Side-chain swaps in a nanobody against Csx16

The target is the CRISPR-associated protein Csx16 from Thiomicrospira: MSTYVVTRHKGALDWLTQEGFLFDAHIAHLDISSLVAGDVVVGNLPIPMVAELTNKQVRYWHLAFDVPFELRGQELTAAQLRTLGISLKSYCVTEVLNQ

The starting binder is a nanobody (VHH): QVQLQESGGGLVQAGGSLTLSCAVSGLTISRRAMGWFRQAPGKEREFVAAINHLIDNTYYTDSVKGRFTISRDNAKNTVFLQMNSLKPEDTAVYYCAAIRRGSTSPEDRASLVGYWGQGTQVTVSS

Backbone model:
Amino acid sequence: MSTYVVTRHKGALDWLTQEGFLFDAHIAHLDISSLVAGDVVVGNLPIPMVAELTNKQVRYWHLAFDVPFELRGQELTAAQLRTLGISLKSYCVTEVLNQ
Amino acid sequence: QVQLQESGGGLVQAGGSLTLSCAVSGLTISRRAMGWFRQAPGKEREFVAAINHLIDNTYYTDSVKGRFTISRDNAKNTVFLQMNSLKPEDTAVYYCAAIRRGSTSPEDRASLVGYWGQGTQVTVSS
């Protein structure tokens, strides 16, 4: 069972490192087919991908922070992210099927 | 001053169980990853188990998976290692560890340790 960090935010990676968070790899592009039940993903995935993780019994933790309009598009530091309230929030997502 | 004090070691027959405890003072275990390492005579100190603080996920070396369980009690500032189905090859000095920096690679987790305990001996007889 492995823990992967999937984020392109360098400040978020720095924040995790400063918090002493243990993980097995930081990857830019997640290959869901390589994941197994019991694996952990930390990142900022689109809802459909989180639903796929849930179906595979892969745990998902979202890097949650609010970006003010004036800061959108900027690479934020770990310090700025702390000010914006960065945290980890666990989600499961189930696709609603028309049946 | 940071202190990590292990207890609960001892002599046990193969197939037996022990619970190790690590009482921590001088830092708050809810704010960092904690782990257990062990060192058998003539061998390097090796990783056994770890627990993250942010999301409570756990890691185990392959030889202990399914037999050992790491846990923590944040209110008591204490980390535990439940060791079941003990084997003679589990004989070692067990060290509690507090992680200083997050991992970017799993190959040398000892280098991530900021504080070590004094160790407690576990001896498993045939």

Numbering is sequential along each chain, with no antibody scheme. The site centres on the target loop G20 to D24, flanked by helix residues T17 and E19 and strand residues T3, W61 and L88. The binder meets it mainly through CDR2 and CDR3. Every structure and binding outcome here is computed rather than measured. Each step is compared with the parent, meaning the best design so far.

Step 1, A33->L, makes the nanobody bind far worse in the prediction. In the parent, this CDR1 alanine rests against target L22, while the leucine version has no reliable bound pose. The space may only fit a small side chain. Alanine stays.

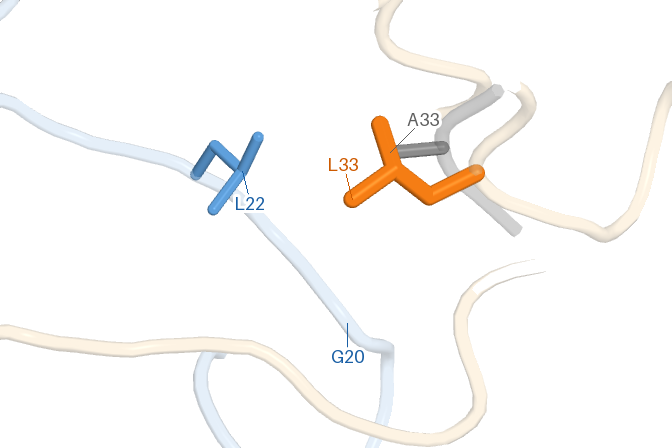
A33->L near target G20 and L22, with the old side chain gray, the new one orange and target residues blue. Dashes in these pictures mark polar contacts in a single prediction; the text follows the consensus of the predictions, so the two can differ.

Once I55->L is made in step 2, the predicted interaction is weakened. This CDR2 isoleucine sits on a hydrophobic patch of target F21, W61 and L88, and with leucine the binder cannot be placed confidently. The two residues share size and chemistry, so branching probably matters. The swap is dropped.

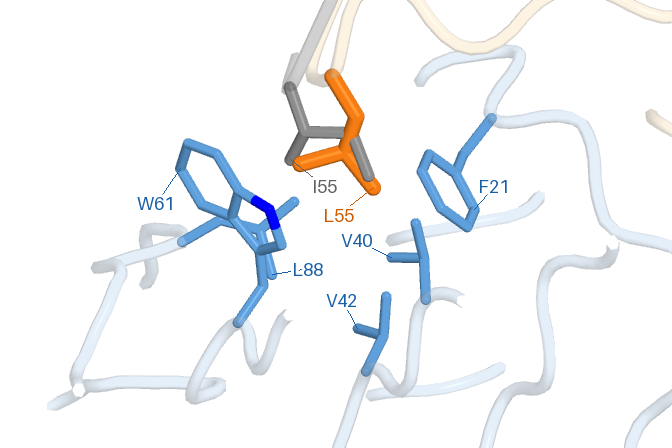
I55->L with target F21, W61 and L88.

Predicted binding under N57->G, step 3, is impaired. The CDR2 asparagine hydrogen-bonds to target T3, whereas glycine only grazes target M1. Binder I55, I99 and R109 also lose their respective contacts with target L88, L22 and D24, which suggests that N57 helps seat the wider interface. It stays.

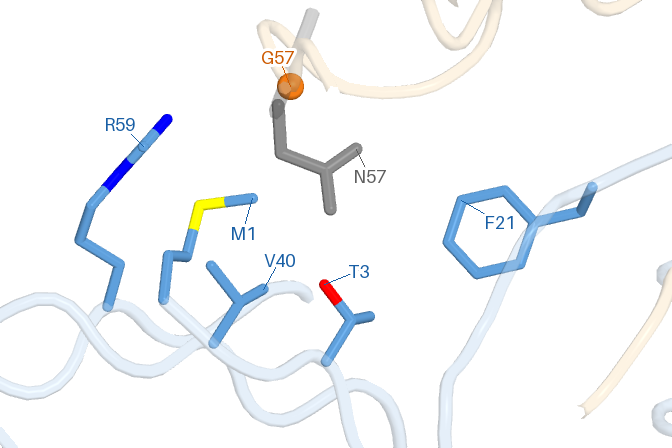
N57->G with target M1, T3 and V40.

Flagging G102->I in step 4: predicted to be looser than the parent. The CDR3 glycine makes a backbone-to-backbone hydrogen bond with target T17, and no convincing complex emerges with isoleucine. A bulky, branched residue may obstruct that close approach. The parent stands.

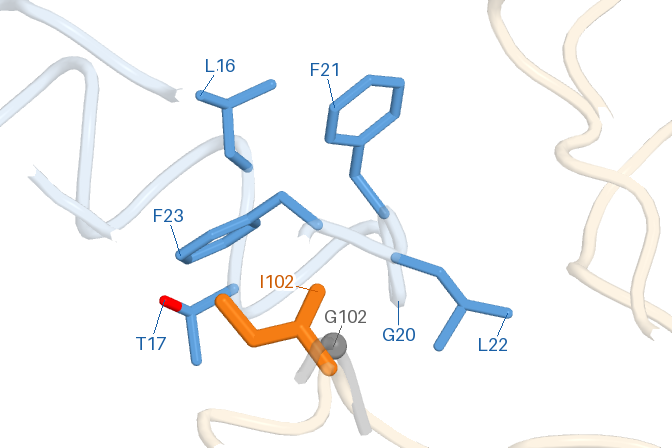
G102->I with target T17, G20 and F23.

My read on step 5, S103->D, is no real difference in predicted affinity. The backbone of this CDR3 serine hydrogen-bonds to that of target F21, while aspartate finds no lasting partner. That bond seems dispensable, but with nothing gained, serine is retained.

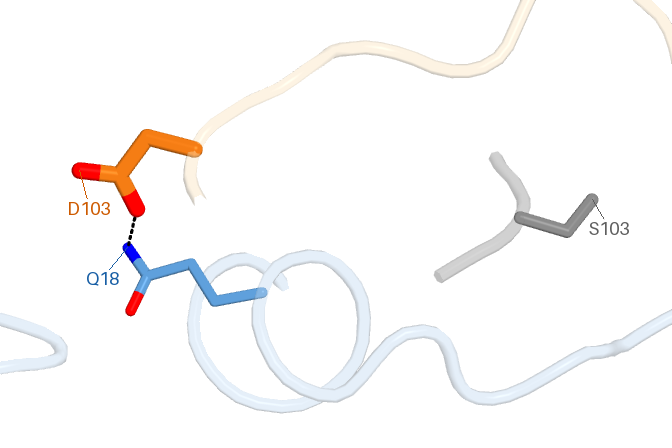
S103->D near target Q18, with the old binder laid onto the new pose.

Step 6, S105->G, leaves modelled binding about the same. Serine at this CDR3 position has no consistent contact, and glycine merely brushes target F23 and D24. Neither seems to contribute much, and the parent is unchanged.

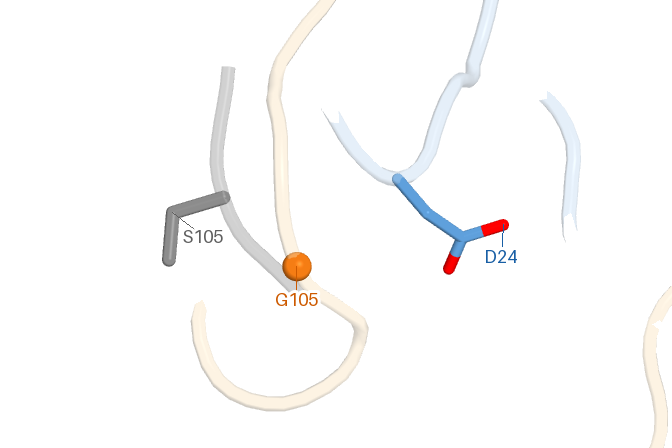
S105->G near target D24.

With Y59->A in step 7, the computed interaction is badly undermined. The CDR2 tyrosine lies against target T3, L22 and D24, hydrogen-bonding to T3 and the L22 backbone. Alanine gives no dependable pose, plausibly because a methyl group can replace neither the ring nor its hydroxyl. The swap is discarded.

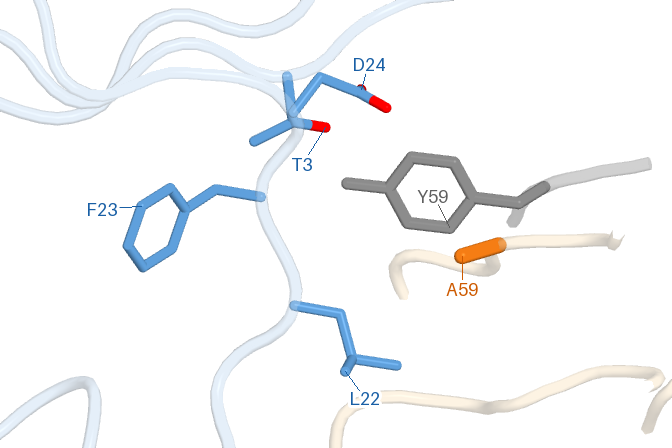
Y59->A with target T3, L22 and D24.

Under L54->N + R109->F, step 8, predicted binding is severely impaired. In the parent, L54 in CDR2 touches target E19, F21 and L88, and R109 in CDR3 forms a salt bridge with target D24. The variant cannot be placed reliably. Lost hydrophobic packing, lost charge or both could be responsible, and neither swap is kept.

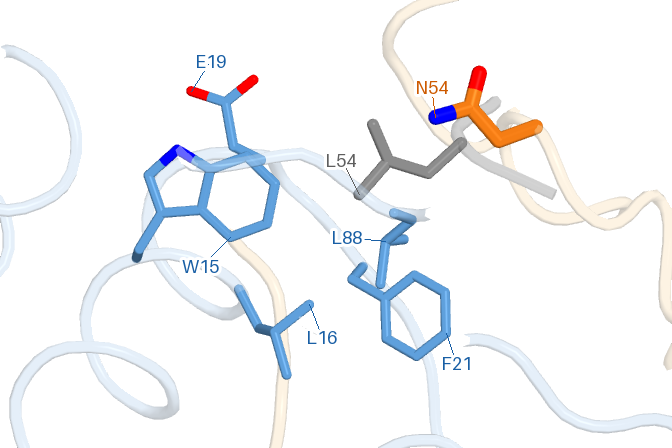
L54->N with target E19, F21 and L88.

Flagging Y59->W in step 9: predicted to be tighter than the parent. Tryptophan gives up tyrosine's hydrogen bonds to target T3 and the L22 backbone, but still covers L22 and now hydrogen-bonds to D24. An indole offers a broad face and an NH donor, which likely suits a leucine and a carboxylate lying close together. This becomes the parent.

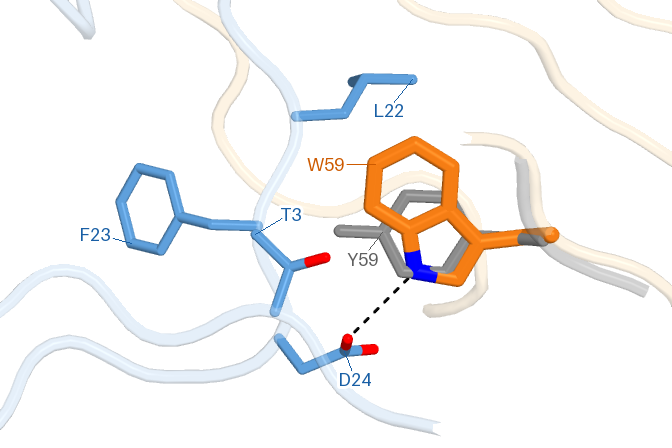
Y59->W with target T3, L22 and D24.

For step 10, G102->S, I read no real change in computed affinity. In this parent, glycine only skims target T17, Q18 and G20. Serine skims T17 and Q18, while binder R101 picks up contact with target E19. Given the isoleucine result, the position seems to tolerate small residues. Glycine stays.

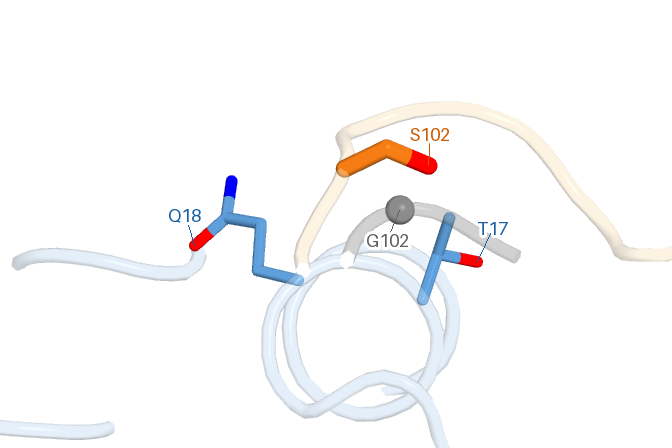
G102->S near target T17 and Q18.

Step 11, H53->G, is predicted to make the nanobody bind better. The CDR2 histidine leans on target E19 and hydrogen-bonds to its backbone, whereas glycine hardly reaches target F21. The contacts do not explain the gain, though extra backbone freedom might help the loop settle. G53 is carried forward with W59.

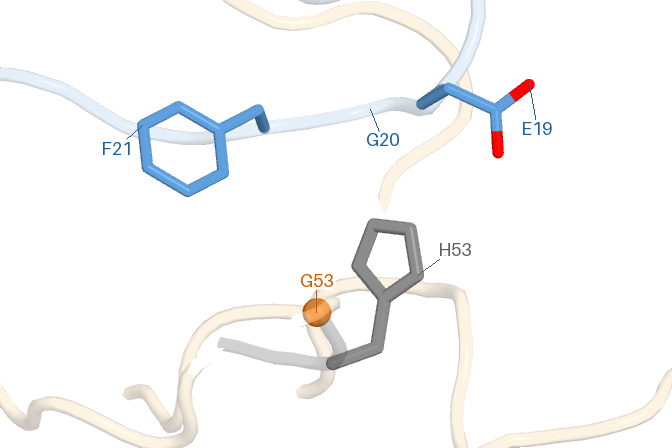
H53->G with target E19, G20 and F21.

Once I55->K + I99->V is made in step 12, the modelled interaction is greatly weakened. Lysine keeps isoleucine's contacts with target F21, W61 and L88 and adds a hydrogen bond to target S90. In CDR3, valine loses isoleucine's hold on target L22, and binder T104 comes off target F23. A charge on a hydrophobic patch and a shortened side chain could each be costly, but their effects cannot be separated here. Both swaps are dropped.

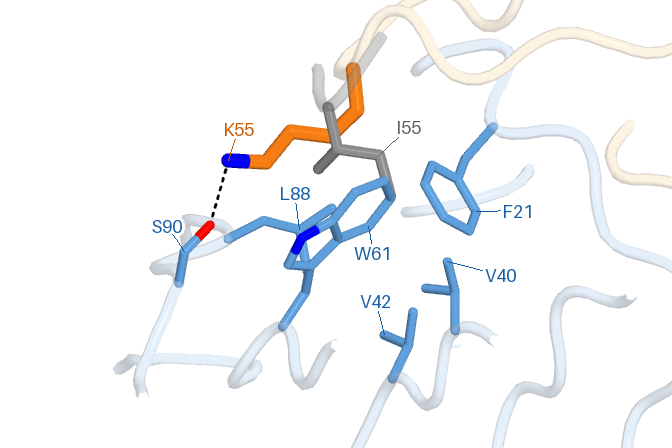
I55->K with target F21, W61, L88 and S90.

Expected binding under W59->S, step 13, is impaired. Tryptophan covers target L22 and D24 and hydrogen-bonds to the latter, while serine makes no persistent contact. As with alanine, the missing ring is the likely cause. W59 remains.

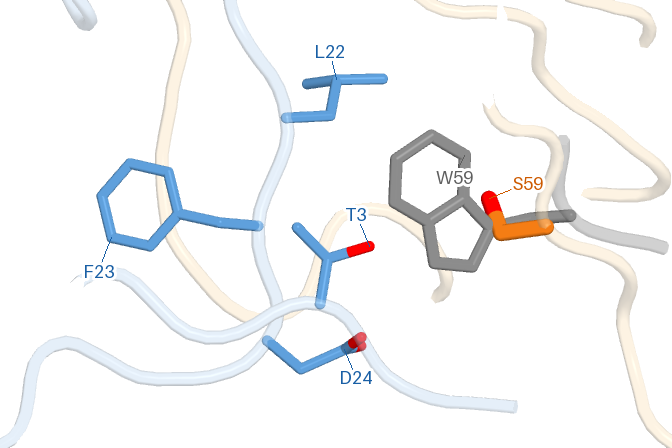
W59->S with target L22, F23 and D24.

Step 14, I55->A, comes out looser than the parent in the prediction. Alanine still touches target F21 and W61 but no longer reaches L88, and a new contact between binder N57 and target V40 apparently fails to compensate. Alongside the leucine result, this suggests that both size and shape count. I55 stays.

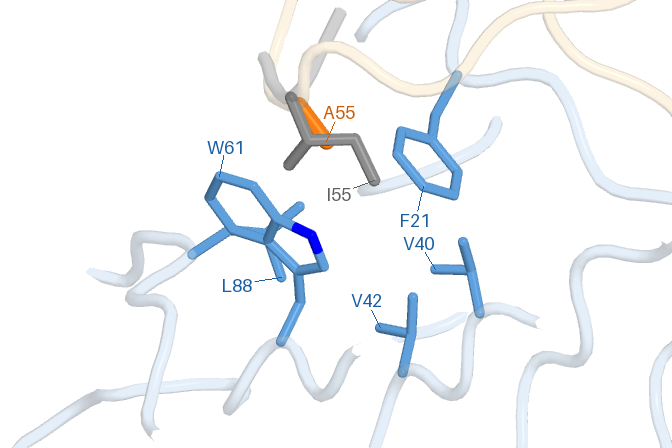
I55->A with target F21, V40, W61 and L88.

My read on R31->K in step 15 is much the same predicted affinity. The CDR1 arginine forms a salt bridge with target E19 in this parent, while lysine keeps the charge but makes only glancing contact. That particular bridge seems to add little. Arginine is retained.

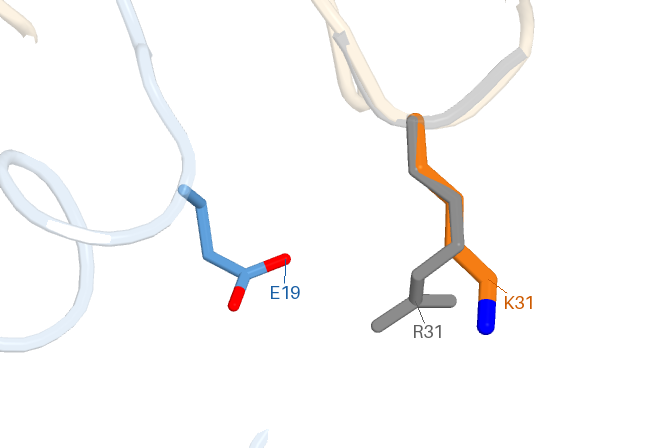
R31->K near target E19.

Step 16, W59->E, makes predicted binding far worse. The parent's indole engages target L22 and D24, and the glutamate version yields no trustworthy pose. Besides removing the ring, the swap would put a negative charge near D24, where repulsion is likely. It is discarded.

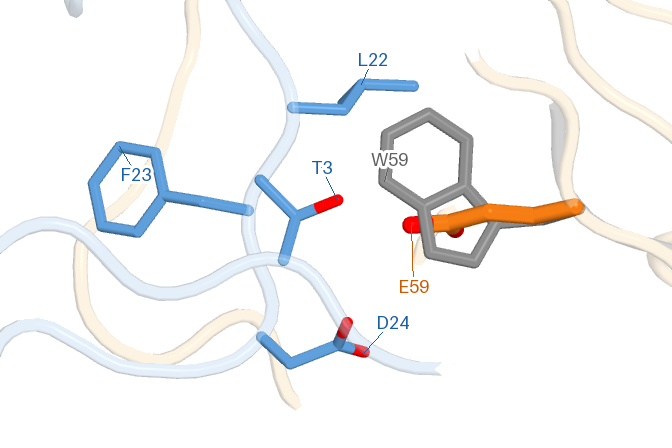
W59->E with target L22, F23 and D24.

With L54->R in step 17, the predicted interaction is strengthened. Leucine sits against target W15, F21 and L88 in this parent. Arginine lets go of F21, keeps W15 and L88, and adds a salt bridge to target E19. Its aliphatic stem probably stands in for leucine while its charged tip reaches the acid. R54 joins the parent.

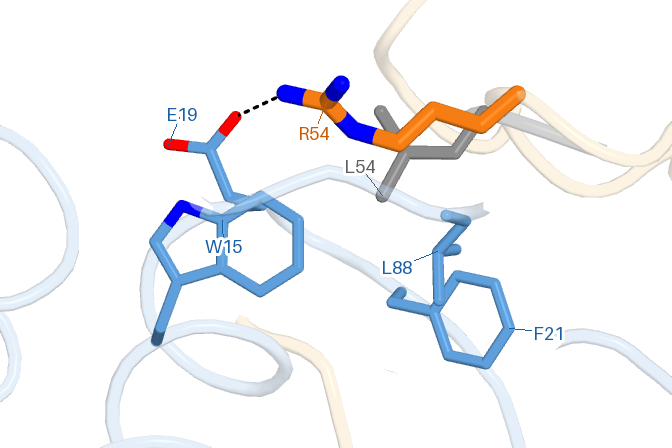
L54->R with target W15, E19, F21 and L88.

Computed binding under P106->L + R109->W, step 18, is improved. Neither CDR3 residue has a stable target contact in the parent, where the earlier R109 salt bridge is already absent. Now L106 lies against target L22, F23 and D24, and W109 against target L22. More hydrophobic cover on that loop is a plausible reason, though neither swap can be credited alone. Both are kept.

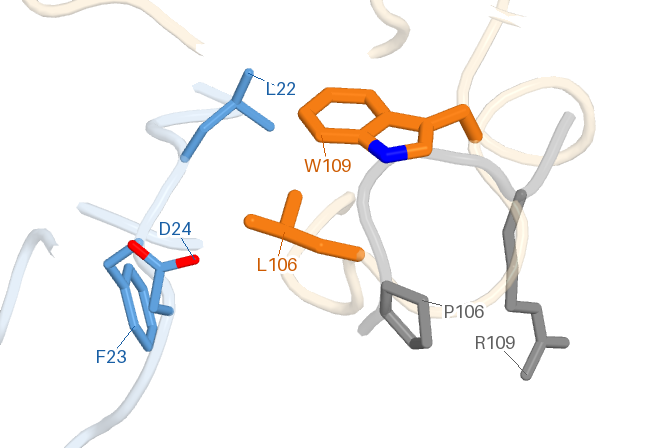
P106->L + R109->W with target L22, F23 and D24.

The best design overall carries H53->G + L54->R + Y59->W + P106->L + R109->W and is predicted to bind far better than the start, with a confidently modelled interface: QVQLQESGGGLVQAGGSLTLSCAVSGLTISRRAMGWFRQAPGKEREFVAAINGRIDNTWYTDSVKGRFTISRDNAKNTVFLQMNSLKPEDTAVYYCAAIRRGSTSLEDWASLVGYWGQGTQVTVSS

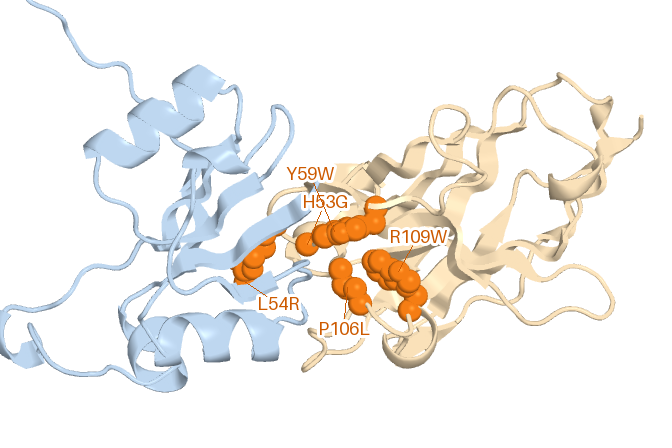
The whole final complex, with the target pale blue, the binder pale orange and side chains that differ from the start as orange spheres.

For this target, the predictions favor a binder that surrounds target L22 with well-fitted side chains. On the binder, that means a small alanine at 33, isoleucine at 99 and an aromatic at 59, preferably tryptophan, which also hydrogen-bonds to target D24. Binder L106 and W109, tested only as a pair, extend that cover, and binder N52, never varied, hydrogen-bonds to the target L22 backbone. Elsewhere in CDR2, they favor isoleucine at 55 on target F21, W61 and L88, asparagine at 57 for target T3, glycine at 53, and arginine at 54 to combine packing with a salt bridge to target E19.

The swaps tried at binder 31, 103 and 105 make little computed difference. The predictions argue against bulk at binder 33 or 102, a shorter or differently branched residue at 55, glycine at 57, and anything small or acidic at 59.